# Mutating a minibinder against ferredoxin

The target is a ferredoxin from Pseudomonadota.

Target sequence: MTGEAVLAPFKVEFAKQGRTIDVTSDQTVLSCAKKAGIKIPSSCSNGLCGTCKSKLVSGTINMHHNGGIRQREIDAGFFLPCCSKPLTDLIIER

Starting binder: PPAYEFRIRRLSRDRWRLIVRDGRNVVEHEFKRISREFIRRIAEAGSFEEAKAIVVEVARAQQ

The two are predicted to dock like this:
Amino acid sequence: MTGEAVLAPFKVEFAKQGRTIDVTSDQTVLSCAKKAGIKIPSSCSNGLCGTCKSKLVSGTINMHHNGGIRQREIDAGFFLPCCSKPLTDLIIER
Amino acid sequence: PPAYEFRIRRLSRDRWRLIVRDGRNVVEHEFKRISREFIRRIAEAGSFEEAKAIVVEVARAQQ
Repeated sequence: MTGEAVLAPFKVEFAKQGRTIDVTSDQTVLSCAKKAGIKIPSSCSNGLCGTCKSKLVSGTINMHHNGGIRQREIDAGFFLPCCSKPLTDLIIER
Repeated sequence: PPAYEFRIRRLSRDRWRLIVRDGRNVVEHEFKRISREFIRRIAEAGSFEEAKAIVVEVARAQQ
């Protein structure tokens, strides 16, 4: 099947926990963090409650949330790992 | 309200944040320096998807 893409992973660093994991652009940060045993608070995992809210220190993400984060928080550098996919390597303050 | 918006915020001396937003669909991008050409390309984008594509292109070139 032509068009099958090999998604090159991005390095996602959890700075407070001293861990780095691979996340591809079609995976959420939270899903990969959970598989790797990285501790991130979560409840709804769909961008509604905001429990996973974390500070993005470096990098680029695409987030599709459901009201769990306000514009003021986005402006200050916060994002929701449960509904965010990396577009570059990331550093997260977790 | 516009079909999409972009915002630029300075977080520190060498840290800027670009936010491209269409409702609850948000792209957040960090950069060190304002680029006149980059900002012009975003401002001239005709859609969220076009603006996102520009951000992705530039962000990955900076890797």

All structures and effects described here came from comparing computed models of the complex, and none was measured.

1. With E5N+A59Q+R60W, predicted binding was sharply reduced. On the binder's second helix, A59 had rested against target T60, and R60 had hydrogen-bonded to the backbone of target L87. E5, on the first strand, had no consistent partner. The candidate could not be placed reliably on the target, so the cause remained unclear.

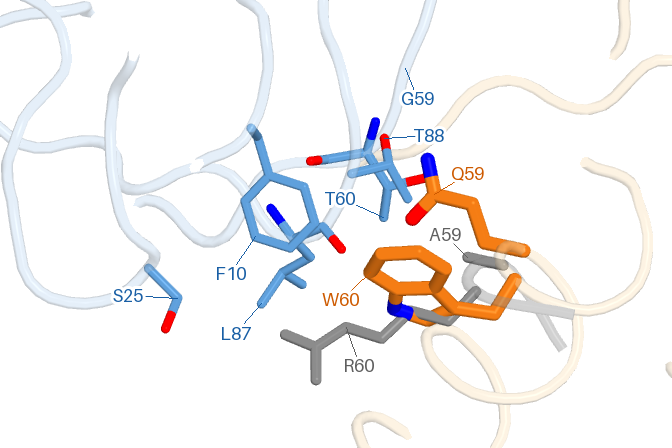
R60W and A59Q overlaid on the earlier pose near target T60 and L87, with old side chains gray, new ones orange and target residues blue. In every panel, a dashed line is a polar contact in that particular model; the text goes by what most predictions agree on, which may be fewer bonds.

2. K52M was expected to reduce affinity. The lysine, on the second helix, had hydrogen-bonded to target N62, which methionine only grazed. Binder N25 and V26 also lost their bonds to N62, although N25 gained one to target H64. This suggests that a polar group at position 52 supports the network around N62.

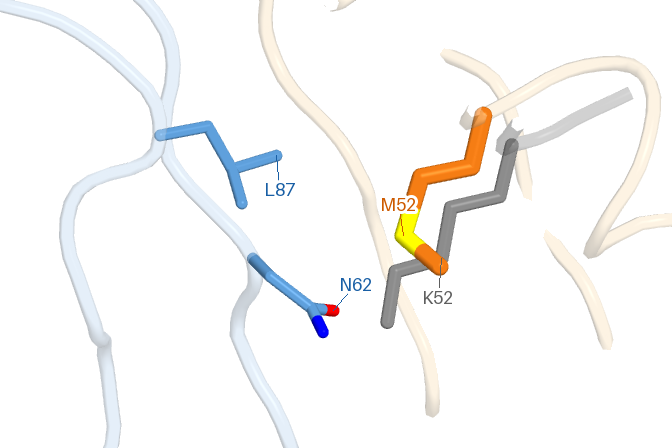
K52M beside target N62 and L87.

3. Predicted binding fell steeply with E5M+R24G+A59G. The binder's loop residue R24 had paired backbones with target H65 and lain against H65 and N66, while A59 had touched target T60. Glycine removes side-chain packing and can loosen a fold, but without a dependable model of this complex, no single mutation could be blamed.

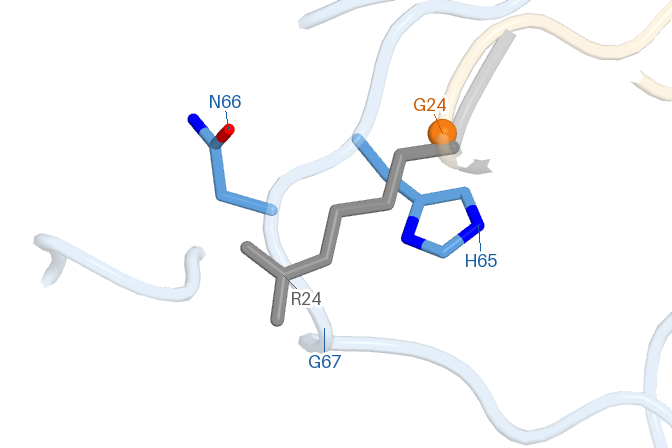
R24G near target H65, N66 and G67.

4. R17Y greatly improved predicted binding. On the binder's second strand, tyrosine kept arginine's hydrogen bond to the backbone of target L56 and added packing against L56 and G77. Its ring probably covered this nonpolar patch better than a flexible, charged chain. Nearby, binder L11 reached target A76, while binder R15 lost its bond to target V57. This candidate became the running best.

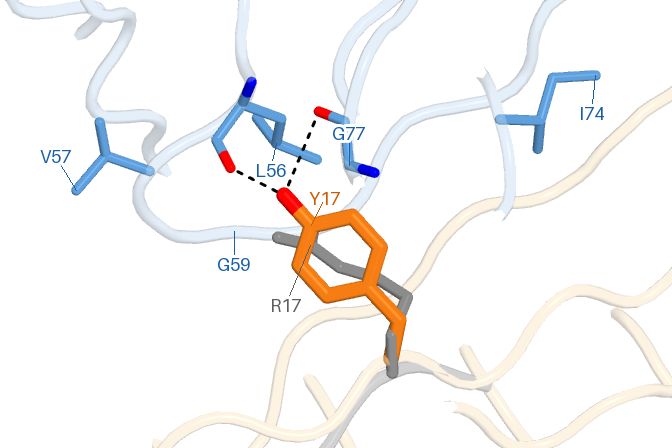
R17Y among target L56, V57 and G77.

5. N25T+E28S+E30N, all on the binder's third strand, was expected to reduce affinity substantially. T25 still bonded to target H64 but no longer to N62. S28 kept the backbone pairing with target I61, yet was too short to pack against I61 and I74. N30 traded a bond to target S58 for one to the V57 backbone, and binder Y17 lost its bond to target L56. Any of these could have contributed.

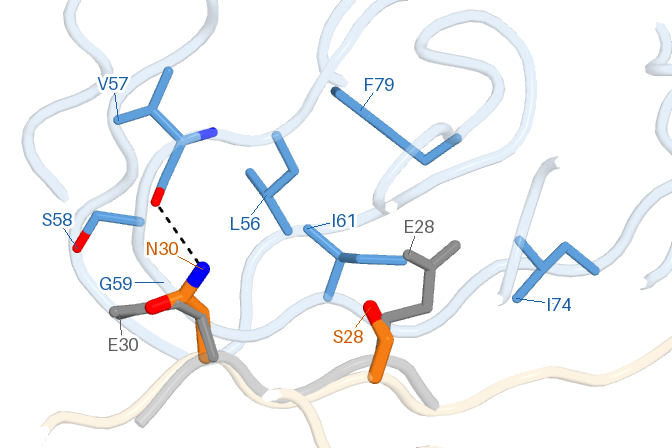
E28S and E30N near target V57, S58, I61 and I74.

6. R9E+N25E sharply reduced predicted binding. Binder R9 had leaned on target D75, and binder N25 had hydrogen-bonded to target N62 and H64. Glutamate could repel D75 from the first position and lacks asparagine's hydrogen-bond donor at the second. Both explanations were tentative, because the model found no convincing pose.

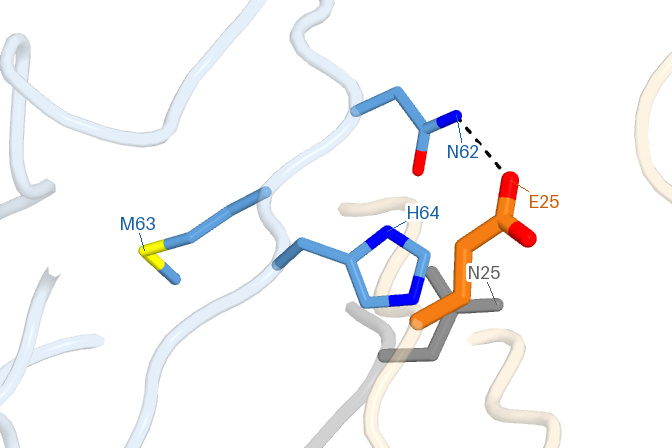
N25E beside target N62, M63 and H64.

7. Predicted binding improved with R9E+Y17S+E28I. I28 kept glutamate's backbone pairing with target I61 and its packing on I61 and I74, plausibly suiting these greasy neighbors better than a charge did. The other mutations looked less helpful: S17 gave up tyrosine's contacts with target L56 and G77, and E9 put a negative charge beside target D75. The contacts did not settle where the gain came from, but all three mutations entered the running best.

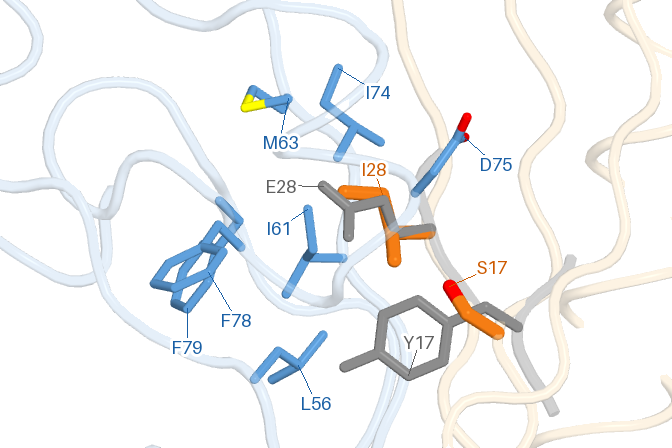
E28I and Y17S near target L56, I61, I74 and D75.

8. P1G+E30N was expected to enhance affinity. Neither residue at the binder's N-terminus held a lasting contact. At the end of the third strand, N30 kept the backbone pairing with target G59 and added hydrogen bonds to the backbone of target L56 and V57. Its amide can donate to carbonyls as glutamate cannot, making it the likelier contributor, although it was not tested alone. Both mutations were carried forward.

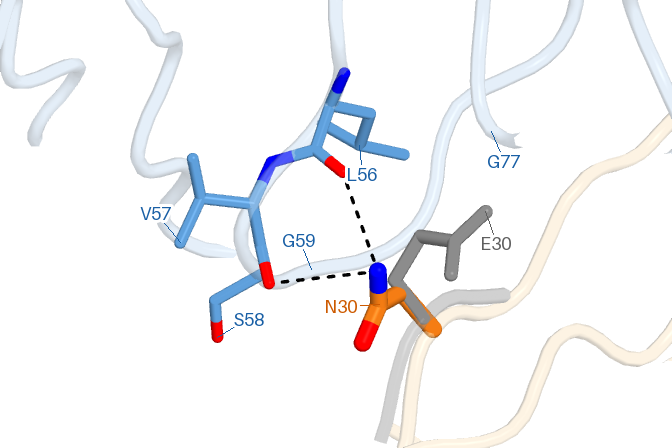
E30N beside target L56, V57, S58 and G59.

9. L11N+I19L+K52R reduced predicted binding. N11 still touched target A76, and R52 kept the bond to target N62 while adding contact with L87. On the second strand, however, L19 only brushed target I74 and D75, where isoleucine had packed, and binder V26 also lost contact with I74. Looser packing around I74 was a plausible cause.

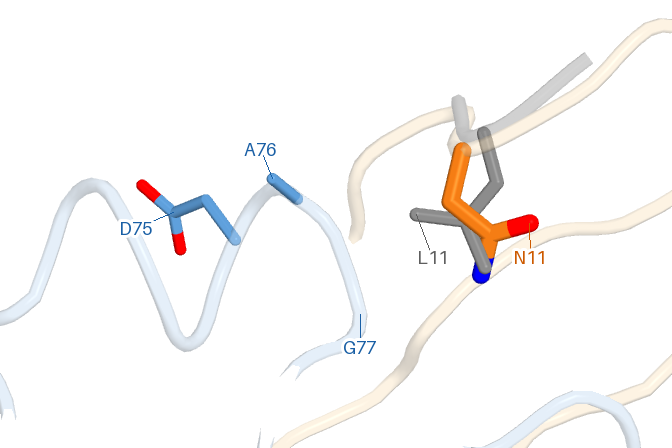
L11N near target D75, A76 and G77.

10. For V27I+N30W, predicted binding was much reduced. I27, on the third strand, retained contact with target N62 and also reached L87. W30 lay against target L56, V57 and S58 and still paired with G59, but lost asparagine's hydrogen bonds. The bulky ring may have fitted this loop poorly, although the contacts alone did not explain so large a drop.

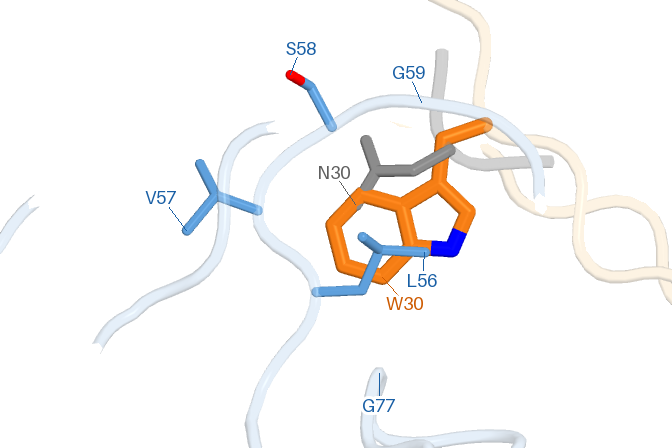
N30W against target L56, V57, S58 and G59.

11. R7K+I28M+N30I left predicted binding essentially unchanged. K7, on the first strand, preserved the salt bridge to target D75 but lost contact with Q71. M28 extended beyond target I61 and I74 to L56, G77 and F79. I30 packed against the target loop without asparagine's side-chain bonds, so those bonds were either dispensable or offset by other changes. The running best stayed the same.

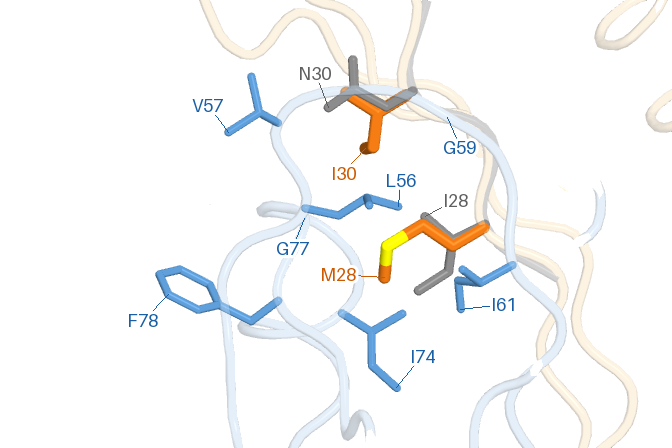
I28M and N30I among target L56, V57, I61 and I74.

12. A large reduction in affinity was expected from N25R+V26T. R25 lay against target H64 but lost the hydrogen bonds to N62 and H64. T26 kept the backbone pairing with target M63, yet its more polar side chain no longer packed on I74. Binder residues 26, 27 and 52 also let go of target N62, suggesting that the whole cluster had been disturbed.

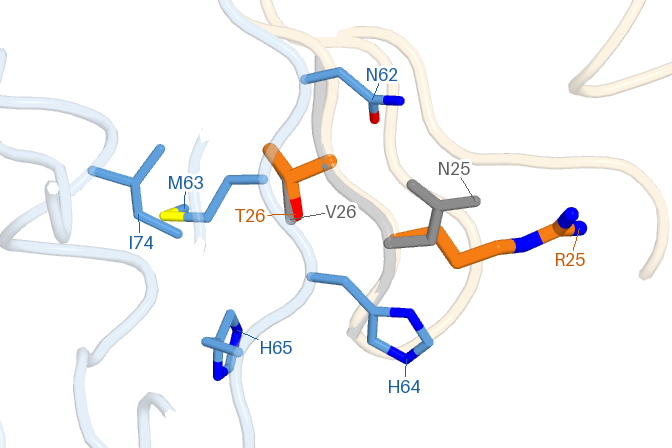
V26T and N25R near target N62, M63, H64 and I74.

13. Predicted binding was reduced by R7K+I19T+I28M. K7 again held the salt bridge to target D75, and M28 again reached target L56 and G77. The smaller, polar T19 lost isoleucine's packing on target I74 and D75. Because the other two mutations had appeared in candidate 11 without a net cost, I19T was the main suspect.

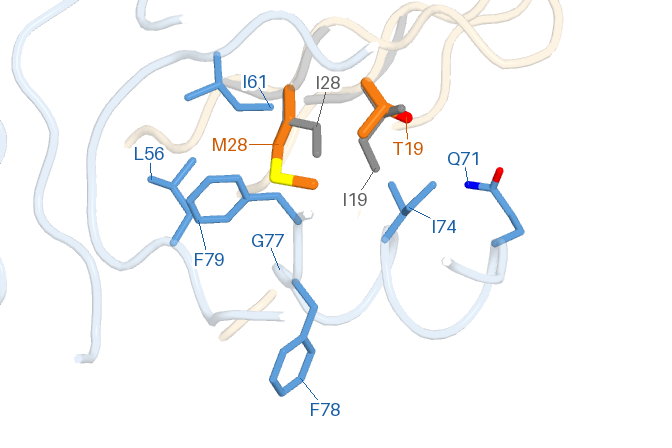
I28M and I19T near target L56, I61, Q71 and I74.

14. H29K+R60K was expected to reduce affinity. On the third strand, K29 touched target T60 without histidine's hydrogen bond. Binder K60, shorter than arginine, no longer reached the backbone of target L87. Binder N25 and V26 lost their bonds to target N62 as well, so the cost may have been spread across several polar contacts.

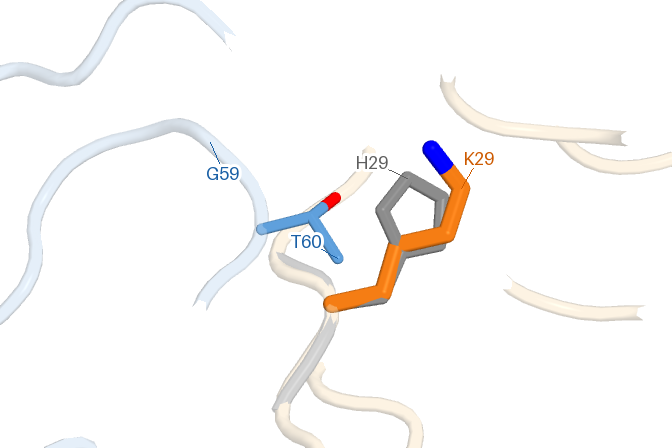
H29K beside target G59 and T60.

15. With I19L+V26I, predicted binding was reduced. L19 again made only glancing contact with target I74. I26 kept its backbone bonds to target N62 and M63 but, despite being larger than valine, lost its packing on I74. Both mutations preserved hydrophobicity, which suggests that shape mattered here too.

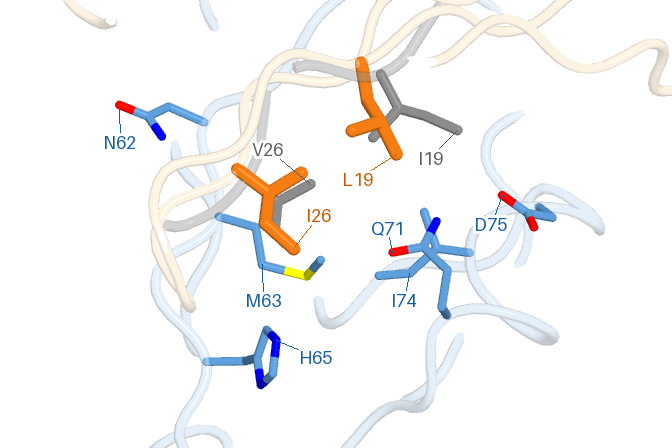
V26I and I19L near target M63, Q71, I74 and D75.

16. I28M alone left predicted binding about the same. Methionine kept the contacts with target I61 and I74 and added L56 and G77. The extra reach brought no clear benefit, perhaps because a flexible chain costs more to hold in place or suits a strand less well. The running best kept I28.

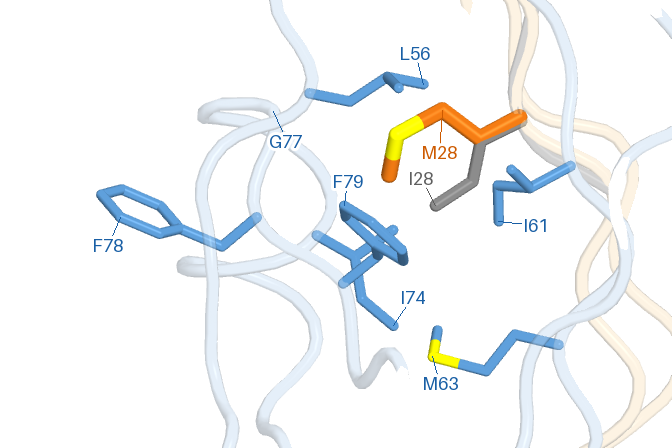
I28M among target L56, I61, I74 and G77.

17. H29Q+N30Y greatly reduced predicted binding. Q29 kept a hydrogen bond to target T60 and added one to its backbone. Y30 packed against target L56, S58 and G77, but lost both asparagine's side-chain bonds and the backbone pairing with G59. The ring may have pried the end of the binder's strand away from the target.

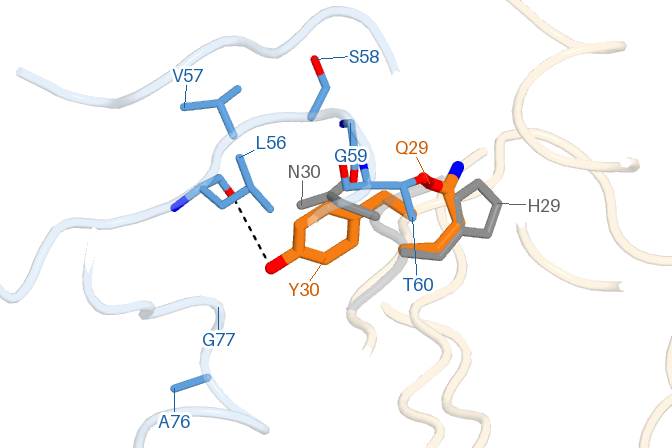
N30Y and H29Q near target L56, S58, G59 and T60.

The best design overall was candidate 8. It differed from the start by P1G+R9E+R17S+E28I+E30N, and its predicted binding was greatly improved, with a confidently modelled interface.

Final binder: GPAYEFRIERLSRDRWSLIVRDGRNVVIHNFKRISREFIRRIAEAGSFEEAKAIVVEVARAQQ

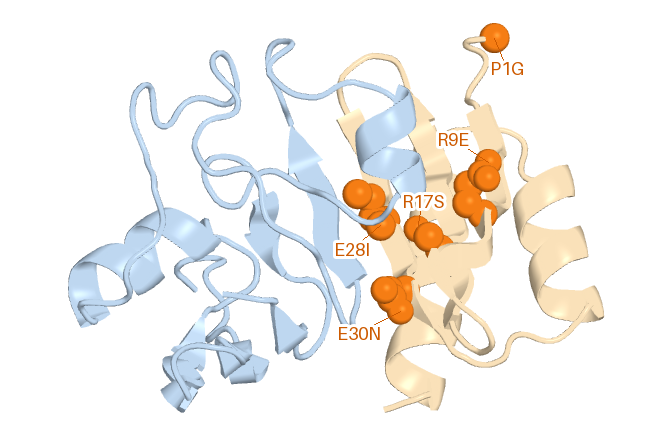
The final complex, with the target pale blue, the binder pale orange and side chains that differ from the start shown as orange spheres.

For this target, the predictions favored a binder strand laid alongside the target's own, with binder positions 24, 26, 28 and 30 pairing backbones with target H65, M63, I61 and G59. They also favored close nonpolar packing around target I74, supplied by binder I19, V26 and I28. Methionine served equally well at 28, whereas every candidate that replaced I19 or V26 fared worse, although always with other mutations present.

Around that core, the preferred side chains were polar: binder N25 and K52 for target N62, H29 for target T60, R60 for the backbone of target L87, and a positive charge at 7 for target D75. Asparagine suited position 30, with isoleucine tolerated in one combination. Tyrosine at 17 was a large predicted gain over arginine, although the best design managed with serine.

The predictions argued against a nonpolar residue such as methionine at 52 and, less directly, against replacing N25, shrinking position 28 or putting a large aromatic ring at 30.